Mutating a minibinder against Mediator subunit 31

The target is Mediator of RNA polymerase II transcription subunit 31, from Debaryomycetaceae.

Target sequence: MAEVDNNNNNNNGCSSNNISPEKHQEQTQYEKLITSLPSRWEIELEFVQSLSNIPYVNYLAQNNYLQDTRFINYLKYLEYWTKPEYSKFLVYPNCLHILKLLQSEKFRKDIVKPEVMNVLMNDMVKLWQE

Starting binder, a 75-residue minibinder: FREKLRKAAKKAAANGNGKLSADEIEELMKALEEDPDATEREMLLFVQIVKKNSGNEMLYQIALPIYVYKRFARQ

All structures and effects on binding described here are computed predictions, not laboratory measurements.

Is N53Y/Q61H harmful or helpful? The starting binder cannot be placed reliably on the target, so Asn53 (helix 3) and Gln61 (helix 4) have no known partners. Neither, the prediction suggests. Tyr53 grazes target Leu33, and His61 rests on target Tyr56 with a backbone hydrogen bond, but the starting sequence remains the working design.

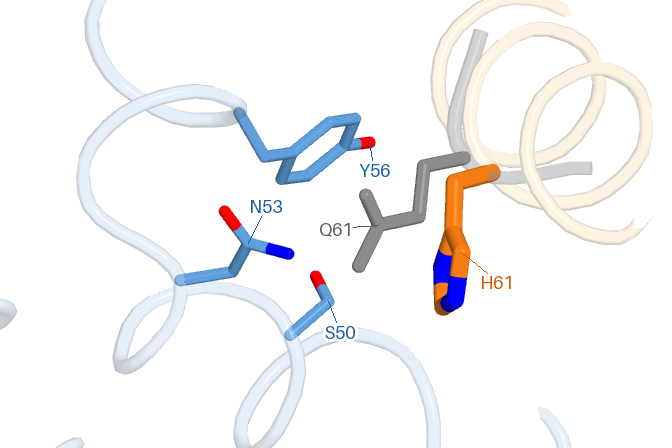
Q61H beside target Ser50, Asn53 and Tyr56, with the old side chain gray, the new one orange and target residues blue. These views use one predicted model apiece and draw its polar contacts as dashes; the discussion ignores those that don't recur across predictions.

How would Q61H/I62M, at neighboring helix 4 positions with no established contacts, change engagement with the target? Predicted engagement stays about the same. The binder still finds no dependable position, and the pair is set aside.

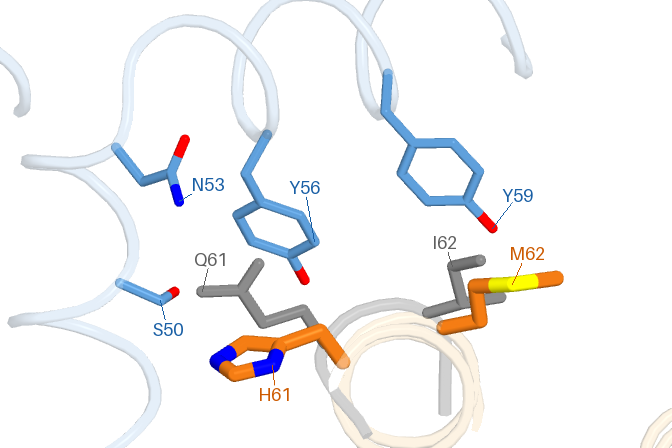
Q61H/I62M with target Ser50, Asn53, Tyr56 and Tyr59.

Weaker or stronger: the binder with K10R/P65G? Lys10 lies in helix 1 and Pro65 within helix 4, both without defined contacts. Far stronger, as modelled, and this becomes the working design. Arg10 forms a salt bridge with target Glu26, while Gly65 lightly touches target Phe47, Tyr56 and Tyr65. Removing proline may relieve a distorted helix, and glycine may let it approach these rings closely, though the step does not separate the two mutations.

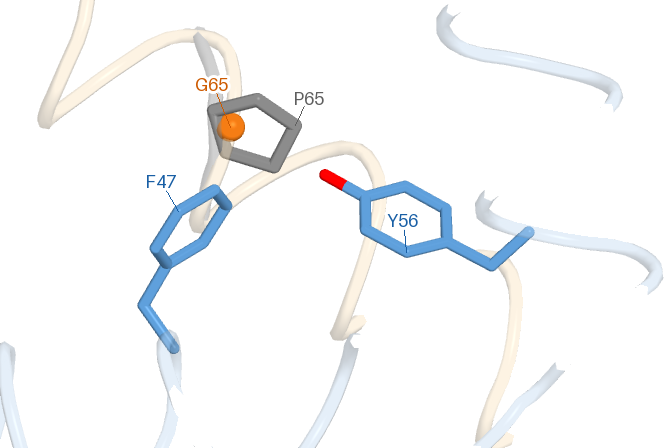
P65G near target Phe47 and Tyr56, with the old binder laid onto the new pose.

Does L44F/V68H make a better or a worse binder? Leu44 in helix 3 lies against target Leu37 and Ile43, and Val68 in helix 4 against target Phe47 and Tyr74. A much worse one is predicted, and the pair is rejected. The binder loses its defined position. Phenylalanine may crowd the first site, and polar histidine probably suits the second, hydrophobic site poorly.

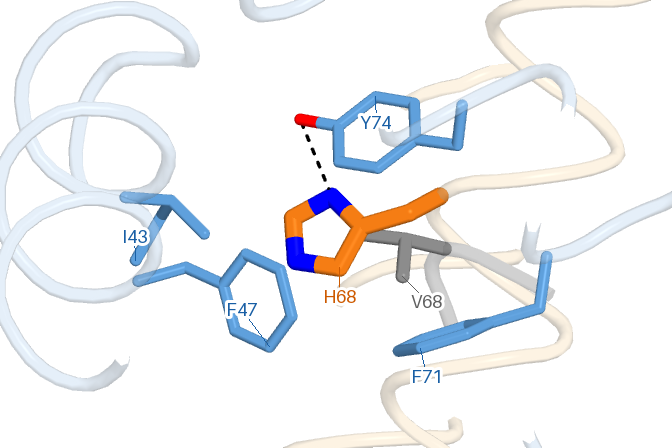
V68H among target Ile43, Phe47, Phe71 and Tyr74.

Does R6M/G65M weaken or strengthen binding? Arg6 in helix 1 brushes target Glu26, and Gly65 skims the target's aromatic rings. It greatly weakens predicted binding and is dropped. Met6 has no lasting contact, while Met65 presses against target Phe47, Tyr56, Leu60, Tyr65 and Phe71. Elsewhere the Arg10 salt bridge disappears, as does binder Met58's packing on target Tyr59. The added bulk may shift the whole binder, so more contact at one position need not mean a better fit.

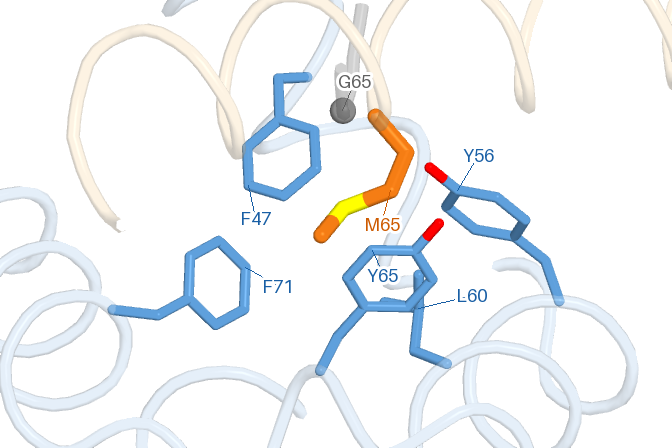
G65M among target Phe47, Tyr56, Leu60, Tyr65 and Phe71.

Is L44V/G65D harmful or helpful? Leu44 covers target Leu37 and Ile43, and Gly65 faces the aromatic cluster. Very harmful, the model suggests, so it is discarded. No reliable placement remains. Valine has less reach than leucine, and aspartate would put a charge among nonpolar rings; either could be responsible.

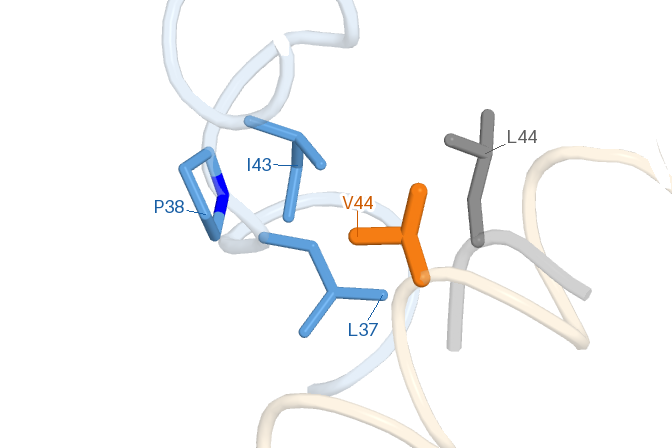
L44V beside target Leu37, Pro38 and Ile43.

How would S54G/I62Q change engagement? Ser54 is in a loop without steady target contact, and Ile62 sits on target Tyr56 and Tyr59. Computed engagement hardly moves, and the working design stays. Gly54 is also unengaged, and Gln62 keeps only Tyr59. Binder Lys52 gains target Leu33 while the Arg10 salt bridge is lost, suggesting that this bridge is dispensable.

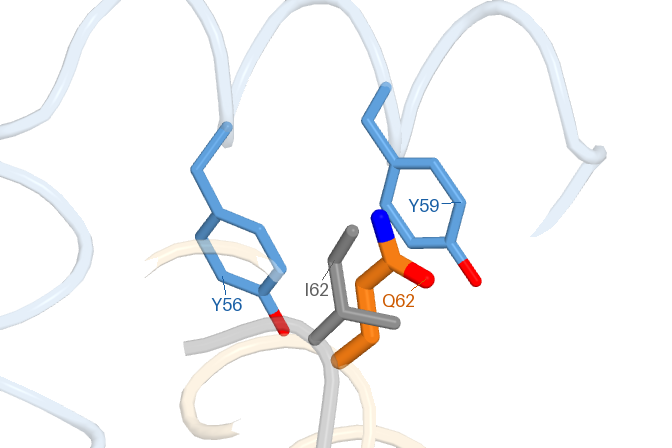
I62Q with target Tyr56 and Tyr59.

Weaker or stronger: the binder with Q61H/I62M/V68I/A73I, all in helix 4? Gln61 touches target Ser50 and hydrogen-bonds to target Asn53 and, through backbone, Tyr56. Ile62 meets target Tyr56 and Tyr59, Val68 target Phe47 and Tyr74, and Ala73 target Arg70 and Phe71. Stronger, by prediction, and all four are carried forward. His61 and Met62 keep their predecessors' contacts, while Ile68 adds target Ile43 and Ile73 adds target Tyr74. Binder Tyr60 also gains a hydrogen bond to target Glu46, and some packing shifts elsewhere. Fuller hydrophobic coverage by the isoleucines is a plausible cause, though neither is tested alone.

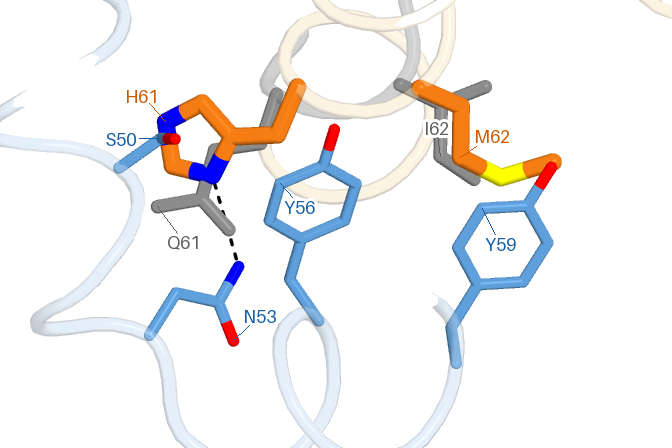
Q61H/I62M with target Ser50, Asn53, Tyr56 and Tyr59.

Does G18A/N53Y yield a better or a worse binder? Neither Gly18, in a loop, nor the binder's Asn53 touches the target steadily. A better one, as computed, and it becomes the working design. Ala18 makes no lasting contact, but Tyr53 lays its ring against target Leu33. That packing may pay off now that the binder is well seated, unlike in the first step, although alanine could also help by stiffening the loop.

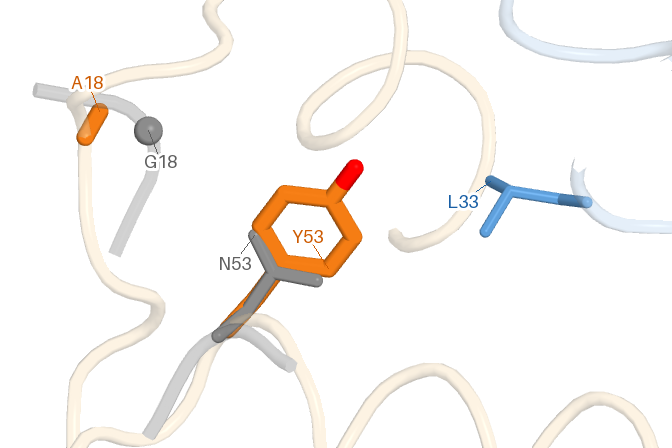
G18A/N53Y, with target Leu33 drawn.

Does I25V/E33R, in helix 2, weaken or strengthen binding? Ile25 has no steady target partner, and Glu33 just reaches target Tyr65. Neither: predicted binding holds steady, and the pair is not kept. Val25 stays out of contact, while Arg33 hydrogen-bonds to target Tyr59. A bond at the rim may gain little over bonding to water.

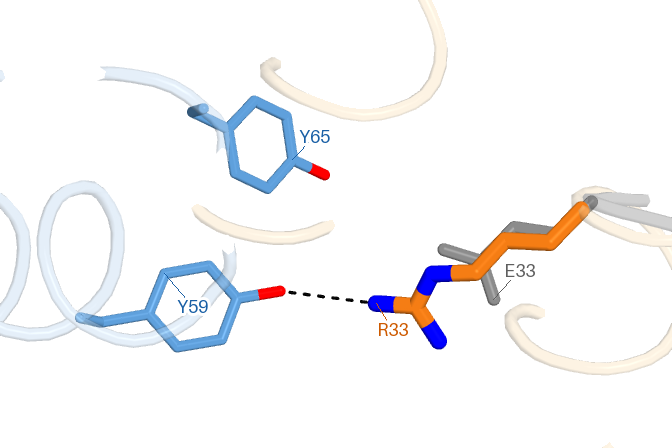
E33R near target Tyr59 and Tyr65.

Is G16P/E33R harmful or helpful? Gly16 is a loop residue without stable contact, and Glu33 again grazes target Tyr65. Neither, in the model, so the working design stands. Pro16 meets target Gln25 and Arg33 again bonds to target Tyr59, while binder Arg41 loses its hydrogen bond to the backbone of target Ile34. These changes may cancel, or each may matter little.

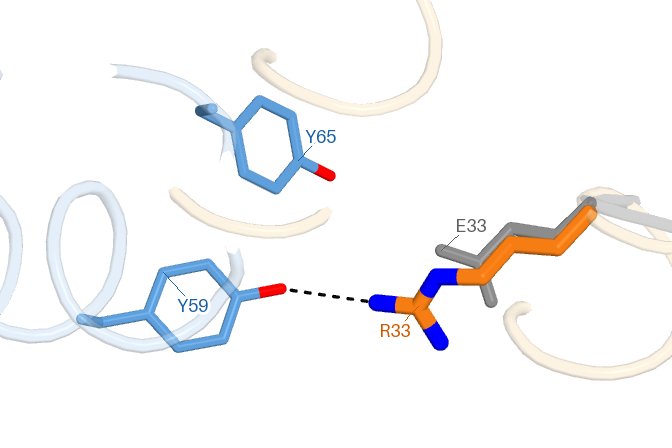
E33R with target Tyr59 and Tyr65.

How would Q48A/Y60K change engagement? Gln48 in helix 3 hydrogen-bonds to the side chain and backbone of target Ser36 and touches target Pro38. Tyr60 in helix 4 lies against target Glu46 and bonds to it. Predicted engagement weakens, and the pair is rejected. Ala48 only brushes target Leu37 and Pro38, and Lys60 makes no steady contact despite a charge complementary to Glu46. Losing well-placed hydrogen bonds probably accounts for the decline.

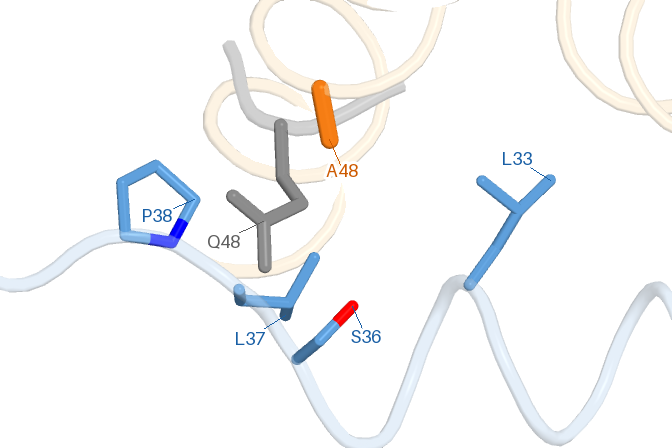
Q48A beside target Leu33, Ser36, Leu37 and Pro38.

Weaker or stronger: the binder with R41K/M62I? Arg41 in helix 3 bonds to the backbone of target Ile34 and rests on target Leu37; Met62 lies on target Tyr56 and Tyr59. Neither, by prediction, and nothing is adopted. Lys41 keeps the packing without the bond, Ile62 keeps both tyrosines, and binder Leu45 picks up target Tyr30. Both positions seem to tolerate similar side chains.

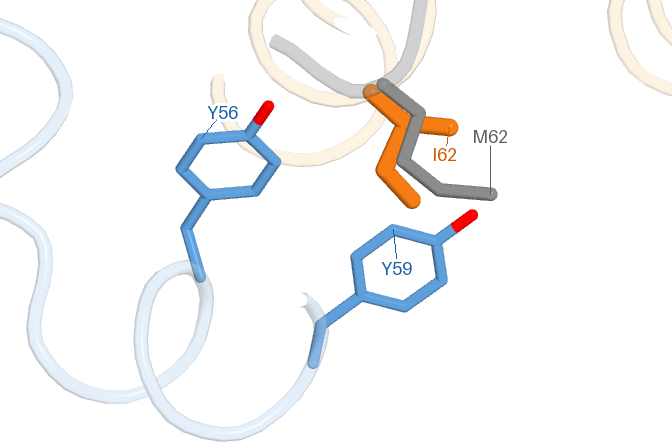
M62I against target Tyr56 and Tyr59.

Would L44F/Q48W give a better or a worse binder? Leu44 now contacts target Leu37, Pro38 and Ile43, and Gln48 holds target Ser36. A worse one is expected, so both are left behind. Phe44 loses Ile43, and Trp48 finds no steady partner. Binder Ala9 and Ala13 also come away from target Tyr30 and Gln29. The large rings may displace the binder while giving up glutamine's hydrogen bonds.

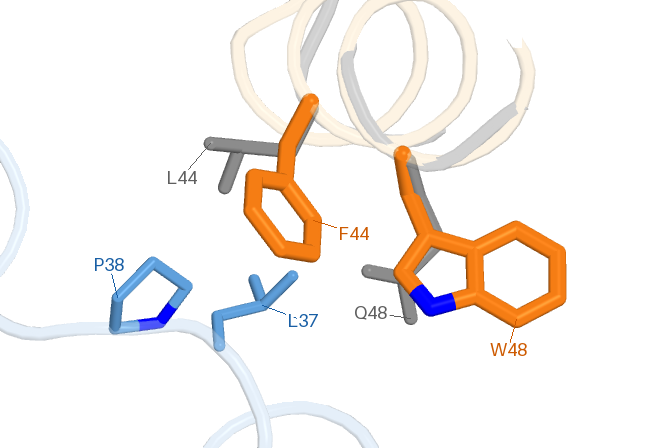
L44F/Q48W near target Leu37 and Pro38, with the old binder laid onto the new pose.

Does R41D/H61W weaken or strengthen binding? Arg41 engages target Ile34 and Leu37, while His61 sits against target Ser50, Asn53 and Tyr56, bonding to the latter two. It weakens modelled binding and is not retained. Asp41 loses the Ile34 bond, Trp61 loses the Asn53 bond, and binder Met62 slips off Tyr56; a new salt bridge from binder Lys51 to target Glu46 does not compensate. Since Lys41 also lacks the Ile34 bond, the charge reversal or the bulky tryptophan is the likelier cause.

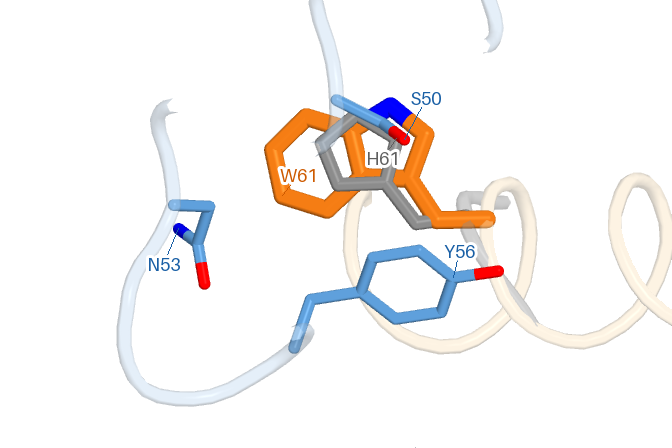
H61W with target Ser50, Asn53 and Tyr56.

Is G65A/Y67R harmful or helpful? Gly65 lies close to target Phe47, Tyr56 and Tyr65, and Tyr67, also in helix 4, covers target Ile43. Severely harmful, the prediction indicates, and the pair is discarded. The binder can no longer be placed reliably. Even a methyl group may be too much at 65, though trading a ring for a charge beside Ile43 could equally explain it.

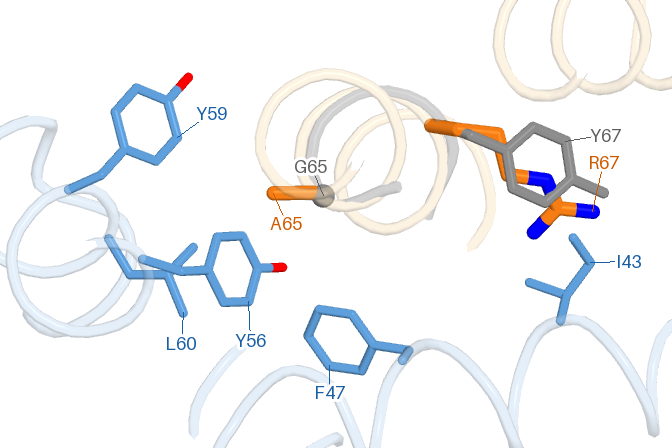
G65A/Y67R with target Ile43, Phe47, Tyr56, Tyr59 and Leu60.

How would L64F/I73T change engagement? Leu64 in helix 4 nestles against target Ile43, Glu46 and Phe47, and Ile73 against target Arg70, Phe71 and Tyr74. Computed engagement falls sharply, so the working design is unchanged. No dependable arrangement survives. A rigid ring may not fit leucine's space, and threonine brings a hydroxyl to a largely aromatic patch.

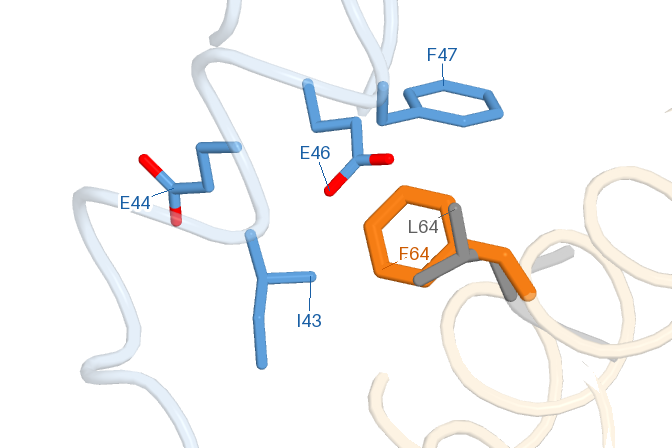
L64F beside target Ile43, Glu44, Glu46 and Phe47.

Weaker or stronger: the binder with R10N/M58E/L64Y/I73Q? Arg10 now only grazes target Glu26, Met58 in helix 4 lies across target Pro55, Tyr56 and Tyr59, and Leu64 and Ile73 sit as just described. Far weaker, as predicted, and the set is rejected. The binder again has no settled position. Making hydrophobic contact residues polar or charged is the probable cause, though individual blame cannot be assigned.

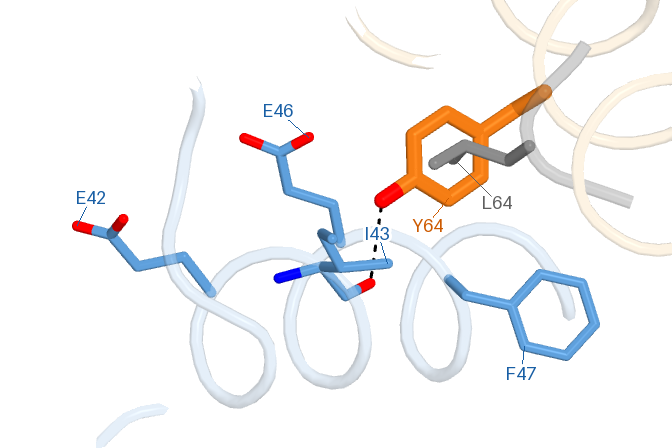
L64Y beside target Glu42, Ile43, Glu46 and Phe47.

The best design overall carries K10R/G18A/N53Y/Q61H/I62M/P65G/V68I/A73I. It is predicted to bind far better than the start, with a confidently modelled interface.

Final binder: FREKLRKAARKAAANGNAKLSADEIEELMKALEEDPDATEREMLLFVQIVKKYSGNEMLYHMALGIYIYKRFIRQ

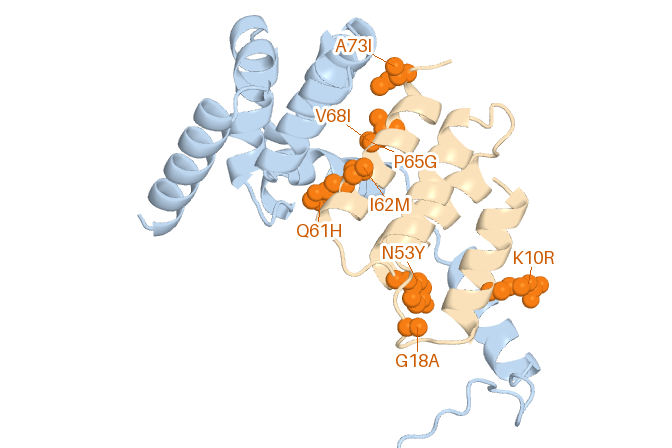
The whole final complex, with the target pale blue, the binder pale orange and side chains that differ from the start as orange spheres.

The predictions favor a binder whose helix 4 fits closely against the target's hydrophobic surface around Ile43, Phe47, Tyr56, Tyr59, Phe71 and Tyr74. On the binder, that means Met58, Leu64, Tyr67 and isoleucines at 68 and 73, with glycine at 65 and either methionine or isoleucine at 62. In helix 3 they favor Leu44 against target Leu37, Pro38 and Ile43, and Tyr53 on target Leu33. The preferred polar contacts run from binder Gln48 to target Ser36, Tyr60 to target Glu46, and histidine or glutamine at 61 to target Asn53.

Because mutations always come in groups, these preferences are inferences. The predictions argue against proline or other replacements for glycine at 65, large rings at 44, 48, 61 and 64, and polar or charged side chains at 58, 68 and 73. Extra contacts at the rim, such as those from positions 16 and 33, bring no predicted gain.